Nanobody mutations at the surface of an isopentenyldiphosphate isomerase

The target was isopentenyldiphosphate isomerase from Aquimarina.

Target sequence: MAGFFILLMADEFIDILNKDGTPTQTTALKSEAHKLGLFHKSVHLWIATPKKELIIQKRAANKDTFPDLWDVSVAGHIGAGEEAQQALIRETKEEIGIVVTKESLRFIGVRCSQKKPTLSIIDNEYQYLYIALLNLEVENCKLQREEVAELKAISIPSFEQKITKGNLTEFVPHGKDYYTLILAHINALFGS

Starting nanobody, numbered sequentially and not by an antibody scheme: QVQLQESGGGLVQAGGSLRLSCAVSGIDFSSEAFYWYRQAPGKQRELVAIINKNGKEYYADSAKGRFTISRDNTKNTVYLQMDNLKPEDTAVYYCNAYVRFREYWGQGTQVTVSS

Predicted complex (target, then binder):
């Protein structure tokens, strides 16, 4: 009973989408959506700094999906009835202890992602992608240890080299197209 | 007053070409990157191309090999040359800039590609 209650308390309701990304007007638990492969919404935020670095997070070892891999600065599911920017503000505060405003978030697109991270999890998402340029020091962040094992700054040249050489095995497998898109937007911020 | 004004849209047959222009005022044009986005009815706005201040270009997969973004710093104008147009390119095309943490958008220009 306690174990089932804890799992249910950690779970969340999310809005369910049709395969083409249009709303179904229904909700489900995130765990249920992952079991059945139901399409749903998530947010990704990439944080760049004035030092021309990208902030990346290492997923906690106990995560259900992609444990111990490097990922975007902040990512999370959009809750039922929640707007994408609301979800990002919430997740950024929860995961890394940083308060951001809607004005600091630049929307850069929506991607459809279909993954099967484990034999029992089917993760079909429409990912709402954002970037922000923030004067952030990693040592000042407060990590939610259940979600984030580590946060670090990687130089943009180092990130670009990993993409061009296909050396992304330590990263969540979003695909070369995804990382190339992110790099293009980050480079545009700095004019390189 | 930052202003982005698109022009050059219209009706064209599949396989045809159009050149879009975006006239920019109110910012230091040569120091900024510029973006073309498009939005078809009922769909999310999607990136088409980026040109940074150094002239480096990025293209979405749907645009690669057919579209060319360019800039003329003497005319403060960004261009999108669209070749081999397809019906799925039908959309409102928007010029965009991101300057000192603020987004600026043009009003858009309609491109309609008939089959």
């Amino acid at each position: 009973m306690a174990g089932f209650f804890i799992l249910l308390m950690a779970d969340e309701f999310i809005d369910i989408l049709n395969k083409d990304g249009t709303p179904t007007q229904t909700t489900a638990l995130k765990s249920e959506a992952h079991k059945l492969g139901l399409f749903h919404k998530s947010v990704h935020l990439w944080i760049a700094t004035p030092k021309k670095e990208l902030i990346i997070q290492k997923r906690a070892a106990n995560k259900d999906t992609f444990p111990d891999l490097w990922d975007v600065s902040v990512a999370g599911h959009i809750g039922a009835g929640e707007e994408a920017q609301q979800a990002l503000i919430r997740e950024t505060k929860e995961e890394i202890g940083i308060v951001v405003t809607k004005e600091s978030l630049r929307f850069i697109g929506v991607r459809c992602s279909q993954k099967k991270p484990t034999l029992s999890i089917i993760d079909n998402e429409y990912q709402y992608l954002y970037i922000a340029l923030l004067n952030l020091e990693v040592e000042n962040c407060k990590l939610q240890r259940e979600e984030v094992a580590e946060l670090k700054a990687i130089s943009i040249p180092s990130f670009e080299q990993k993409i061009t050489k296909g050396n992304l095995t330590e990263f969540v497998p979003h695909g070369k197209d995804y990382y190339t898109l992110i790099l293009a937007h980050i480079n545009a911020l700095f004019g390189s | 007053q930052v202003q982005l004004q698109e022009s050059g849209g219209g009706l064209v047959q599949a396989g045809g070409s159009l050149r879009l222009s975006c006239a920019v005022s109110g910012i230091d044009f040569s120091s900024e990157a510029f973006y073309w986005y498009r939005q078809a009815p009922g769909k999310q706005r999607e990136l088409v191309a980026i040109i940074n201040k150094n002239g480096k270009e990025y293209y979405a997969d749907s645009a690669k090999g057919r579209f060319t973004i360019s800039r003329d710093n003497t005319k403060n104008t960004v261009y999108l040359q669209m070749d081999n147009l397809k019906p799925e390119d039908t959309a409102v095309y928007y010029c965009n800039a991101y300057v000192r943490f603020r987004e600026y958008w043009g009003q858009g220009t309609q491109v309609t590609v008939s089959s």

All structures here were predicted, and every binding outcome was inferred from them without measurement.

Trial 1. The first mutation put arginine in place of Lys56 in the binder's CDR2, and predicted binding moved upward. Lysine had formed a salt bridge with Glu160 on a target helix, and arginine kept it. Elsewhere, binder Tyr35 gained a hydrogen bond to target Arg106. Arginine's longer reach and broader charged group may have let the binder settle more favorably while holding the same charge pair. This variant became the current lead.

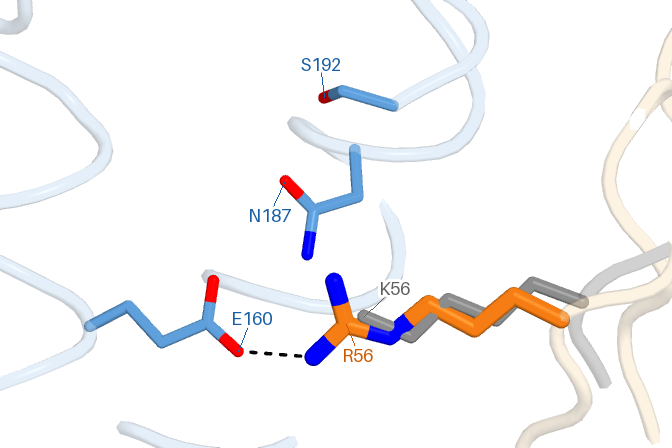
Arginine (orange) in place of binder Lys56 (gray), with target Glu160, Asn187 and Ser192 in blue. The close-ups each come from a single predicted structure, whose polar contacts are dashed; the description keeps to bonds found in a majority of the models.

Trial 2. With histidine in place of Asn52 in CDR2, computed binding strength was far lower than for the current lead. Asparagine had rested against target Ala188 and hydrogen-bonded to the backbone of Ser192, the target's last residue. Histidine kept both interactions, added packing against Ser192 and made a hydrogen bond to the backbone of target Ala184. These contacts did not explain the loss, and the mutation was dropped.

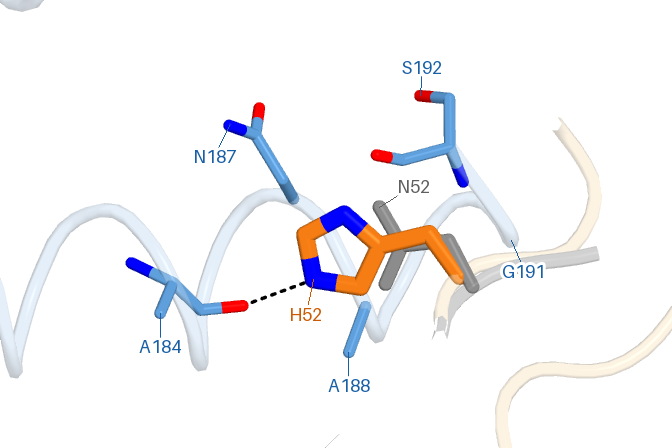
Histidine in place of binder Asn52, with target Ala184, Asn187, Ala188, Gly191 and Ser192.

Trial 3. When tyrosine was introduced in place of the binder's Arg56, the prediction was much looser binding. Arginine had paired with target Glu160, whereas the variant could not be placed reliably on the target. A neutral ring cannot form a salt bridge, so this position probably needed the positive charge that both lysine and arginine supplied. Arg56 stayed.

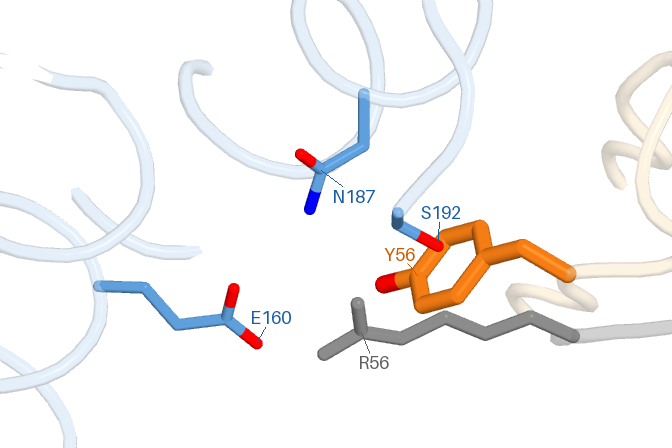
Tyrosine in place of binder Arg56, with target Glu160, Asn187 and Ser192.

Trial 4. Tryptophan in place of Asn96 in CDR3 was predicted to strongly disfavor complex formation. The small asparagine amide had hydrogen-bonded to Arg106, on a strand of the target. No dependable bound structure emerged with tryptophan, whose large ring may have both removed that bond and crowded the arginine. The current lead was unchanged.

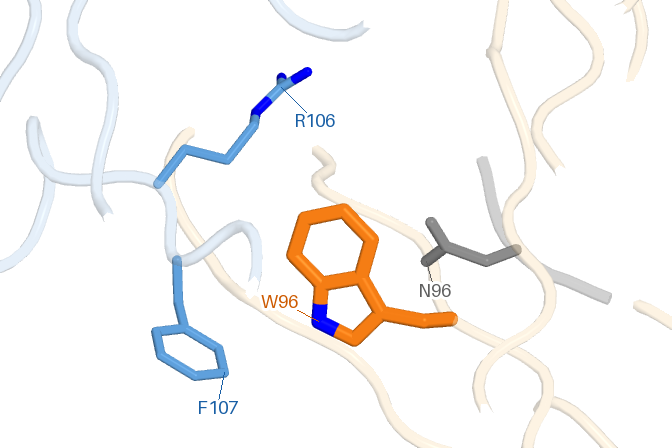
Tryptophan in place of binder Asn96, with target Arg106 and Phe107.

Trial 5. Putting glutamine in place of the binder's Asn52 hurt modelled binding badly. Glutamine lay against target Asn187, giving up asparagine's contact with Ala188 and its hydrogen bond to the Ser192 backbone. The bond from binder Tyr35 to target Arg106 also disappeared. Glutamine carries the same amide one carbon farther out, which suggested that reach mattered here as well as chemistry. Asn52 was retained.

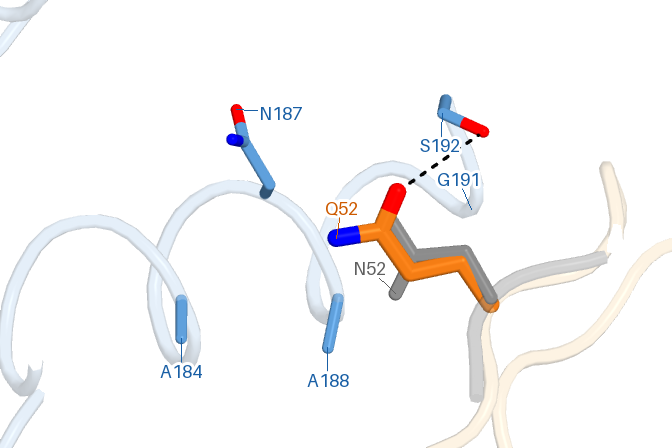
Glutamine in place of binder Asn52, with target Ala184, Asn187, Ala188, Gly191 and Ser192.

Trial 6. In the model, tyrosine in place of Lys53 in CDR2 appeared to leave the binder far worse at binding the target. Lysine had leaned on Gly191 in the target's terminal loop, and with tyrosine the binding arrangement became uncertain. A flexible, charged chain may have suited this spot better than a rigid ring, although the lysine contact alone did not account for so large an effect. The mutation was set aside.

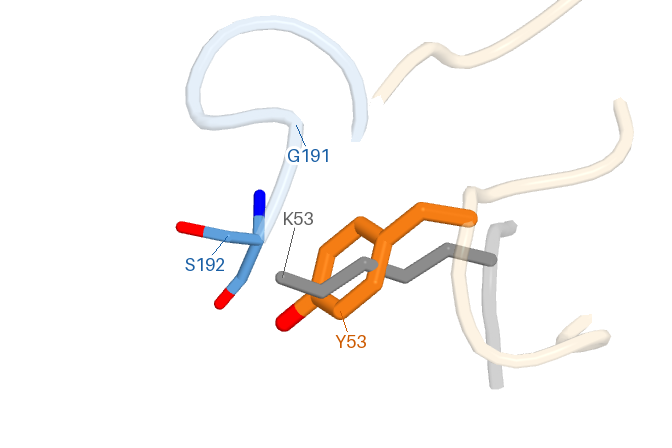
Tyrosine in place of binder Lys53, with target Gly191 and Ser192.

Trial 7. With arginine in place of Tyr98 in CDR3, the direction of predicted binding was sharply downward. The tyrosine had packed against target Arg106 and Leu189, while the variant gave no trustworthy complex to inspect. Arginine would plausibly have brought a positive charge next to Arg106 and deprived Leu189 of a nonpolar partner. Tyr98 remained.

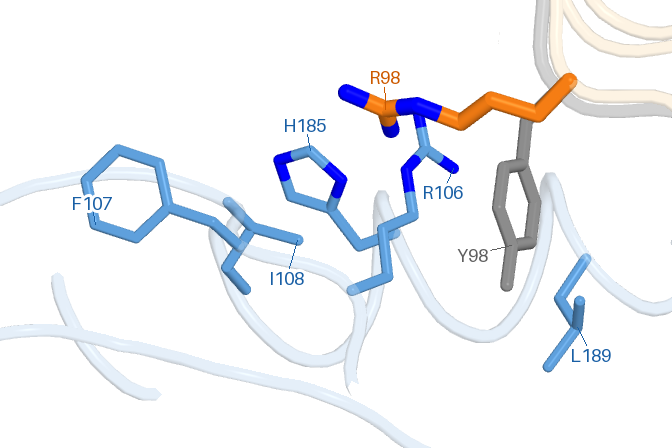
Arginine in place of binder Tyr98, overlaid on the earlier design's pose, with target Arg106, Phe107, Ile108, His185 and Leu189.

Trial 8. Predicted binding strength with leucine in place of Ile50 in CDR2 was lower than for the current lead. Isoleucine had touched both Ala184 and His185 on the target's last helix, but leucine reached only Ala184. Target Arg106 also lost its hydrogen bond with binder Tyr35 and its salt bridge with binder Glu103. The binder's framework gained contacts, Gln44 with target Val110 and Leu47 with target His185, but these evidently did not compensate. Isoleucine branches nearer the backbone, a shape that probably fitted the helix better, and it was kept.

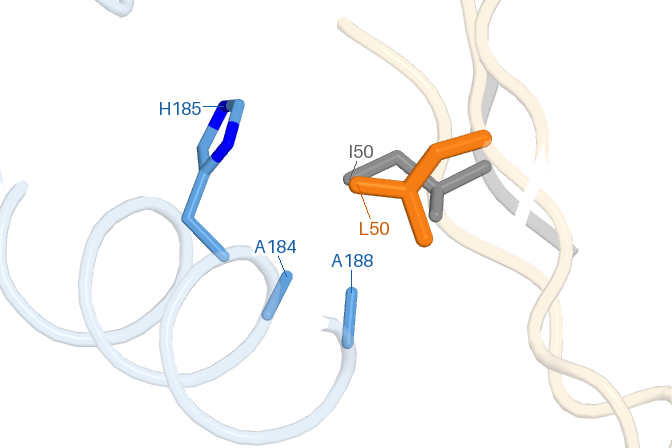
Leucine in place of binder Ile50, with target Ala184, His185 and Ala188.

Trial 9. Introducing phenylalanine in place of the binder's Tyr98 left predicted binding about steady. The ring still met target Arg106 and Leu189, and binder Gln44 picked up a contact with target Val110. The tyrosine hydroxyl therefore seemed to contribute little. With no clear gain, the current lead kept tyrosine.

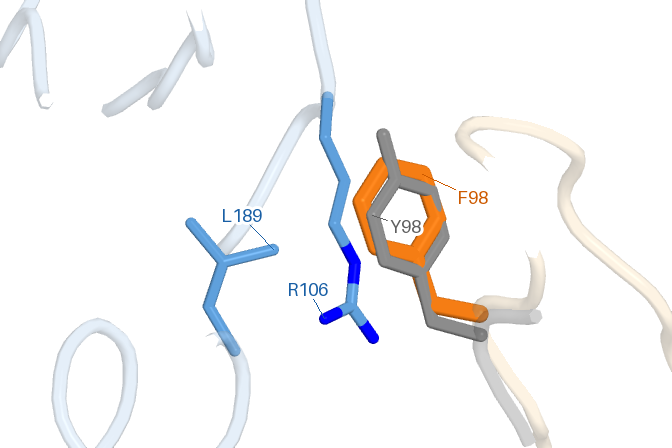
Phenylalanine in place of binder Tyr98, with target Arg106 and Leu189.

Trial 10. Isoleucine in place of Ala33 in CDR1 was computed to disfavor complex formation by a wide margin. The alanine methyl group had sat against target Ala188, and the variant had no convincing bound position. Two facing alanines allow backbones to approach closely, so a bulky branched side chain may have pushed the surfaces apart. The mutation was not carried forward.

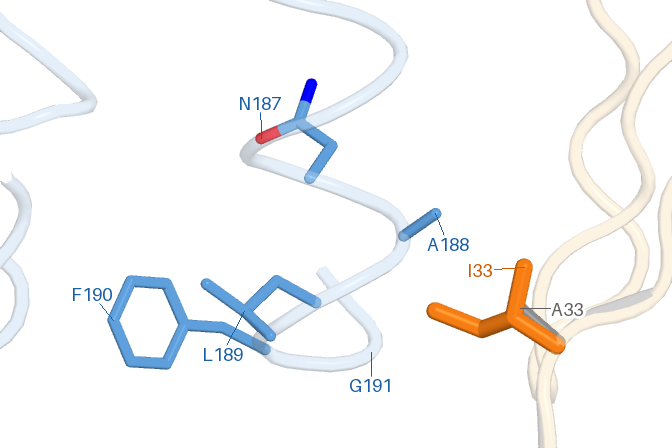
Isoleucine in place of binder Ala33, overlaid on the earlier design's pose, with target Asn187, Ala188, Leu189, Phe190 and Gly191.

Trial 11. Leucine in place of the binder's Asn52 hurt predicted binding severely. Leucine touched target Asn187 and Ala188, but its side chain could not hydrogen-bond to the Ser192 backbone. Binder Tyr35 lost its bond to target Arg106, while binder Gln44 gained contact with target Val110. Taken with histidine and glutamine, this suggested that the site required asparagine's particular combination of size and polarity. Asn52 again stayed.

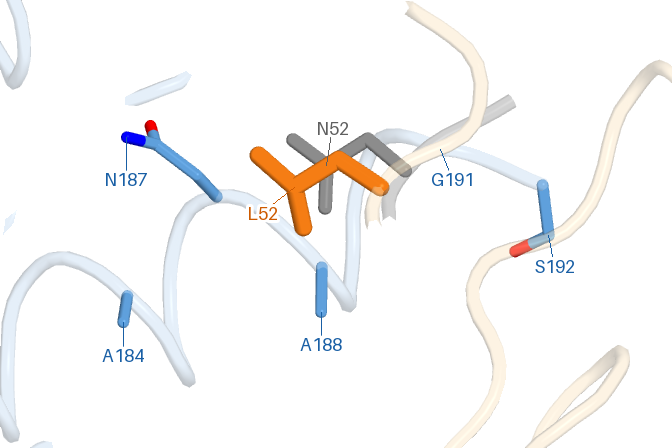
Leucine in place of binder Asn52, with target Ala184, Asn187, Ala188, Gly191 and Ser192.

Trial 12. In the model, arginine in place of Phe101 in CDR3 appeared to leave the binder better at binding the target. Phenylalanine had packed against target Leu133, whereas arginine hydrogen-bonded to that residue's backbone. Binder Leu47 also gained contact with target His185. Even a nonpolar residue offers a polar backbone, and a long hydrogen-bond donor may have made better use of this site than the ring had. The variant, carrying Arg56 and Arg101, became the current lead.

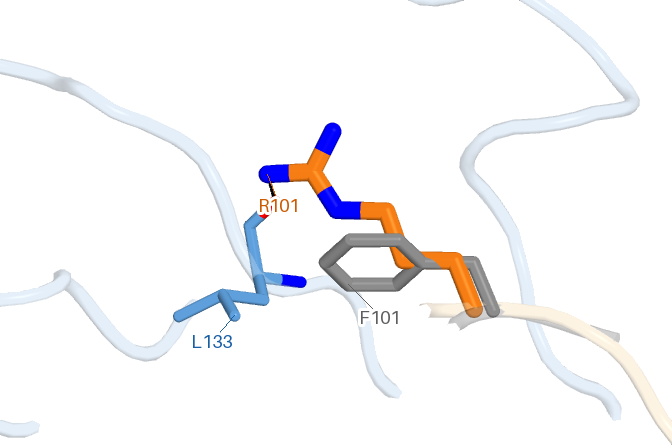
Arginine in place of binder Phe101, with target Leu133.

Trial 13. For leucine in place of the binder's Tyr98, computed binding moved downward. Leucine still met target Arg106 but no longer reached Leu189. Hydrogen bonds from binder Tyr35 to target Arg106 and from binder Asn54 to the backbone of target Gly191 were lost, although binder Arg101 added packing against target Leu133. The smaller side chain seemed unable to span the distance that a ring covered, and it was not kept.

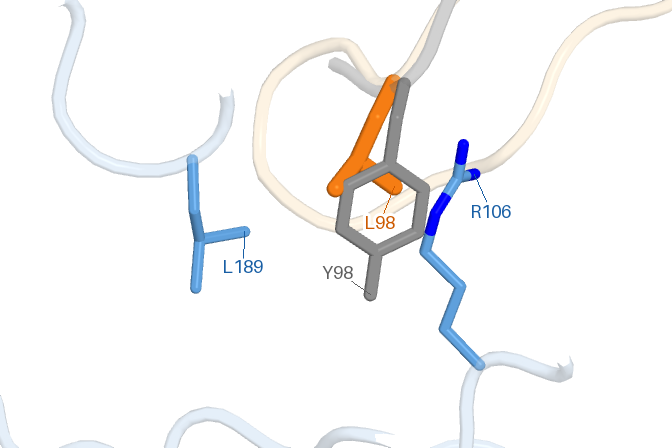
Leucine in place of binder Tyr98, with target Arg106 and Leu189.

Trial 14. With isoleucine in place of the binder's Tyr98, modelled binding strength was far lower than for the current lead. Isoleucine likewise touched target Arg106 and missed Leu189. Arg106 gained a hydrogen bond with binder Tyr37 but lost the one with Tyr35. The substitutions at position 98 together pointed to a need for an aromatic ring bridging the target's strand and helix, though the contacts did not clearly explain why isoleucine cost more than leucine. Tyr98 was retained.

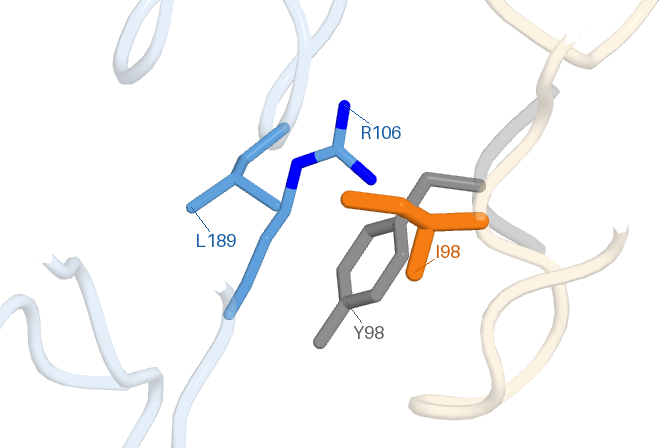
Isoleucine in place of binder Tyr98, with target Arg106 and Leu189.

Trial 15. When aspartate was introduced in place of Glu103 in CDR3, the prediction was tighter binding. Glutamate had both packed against target Arg106 and formed a salt bridge with it. Aspartate kept only the salt bridge, and binder Asn54 lost its hydrogen bond to the backbone of target Gly191. The contacts alone thus did not explain the gain, although a shorter side chain may have sacrificed less freedom in making the same charge pair. The mutation was kept.

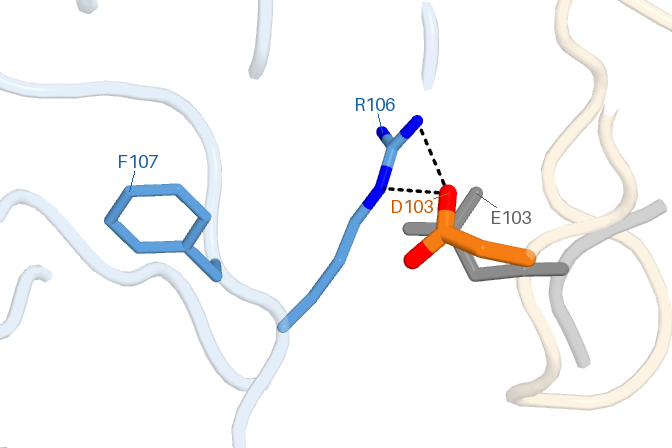
Aspartate in place of binder Glu103, with target Arg106 and Phe107.

The best design overall carried arginine in place of Lys56, arginine in place of Phe101 and aspartate in place of Glu103. It was predicted to bind far better than the starting nanobody, and its interface was modelled with confidence.

Final sequence: QVQLQESGGGLVQAGGSLRLSCAVSGIDFSSEAFYWYRQAPGKQRELVAIINKNGREYYADSAKGRFTISRDNTKNTVYLQMDNLKPEDTAVYYCNAYVRRRDYWGQGTQVTVSS

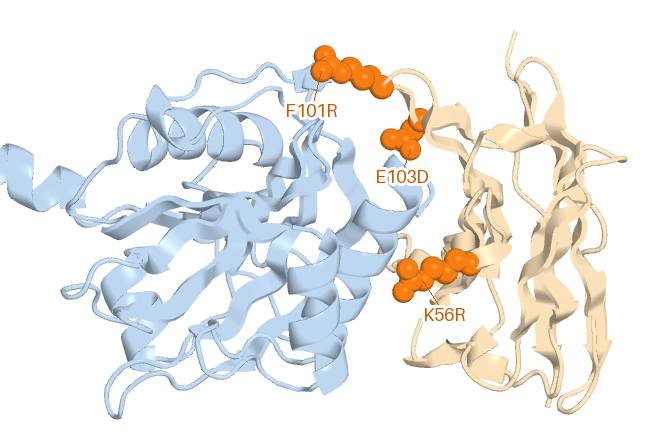
The whole final complex, with the target in pale blue, the binder in pale orange and the side chains that differ from the start as orange spheres.

The predictions favored a binder that surrounded target Arg106 and fitted closely along the target's last helix. Around Arg106, that meant a short acidic side chain at binder position 103, a small amide at 96 and an aromatic ring at 98, either tyrosine or phenylalanine, that also reached target Leu189. Binder Tyr35 added a hydrogen bond whose loss accompanied several setbacks, though Tyr35 itself was never mutated.

Along the helix and the loop after it, the predictions favored the binder's small Ala33, branched Ile50, compact polar Asn52 and flexible Lys53. Binder Tyr58 also lay against target Thr180, Leu181 and Ala184, but went untested. Arginine was preferred at binder position 56, opposite target Glu160, and at 101, where it reached the backbone of target Leu133.

By the same predictions, the changes to avoid in the binder were added bulk at 33 or 96, tyrosine at 53 or 56, loss of the ring at 98, and even close substitutes for Ile50 or Asn52.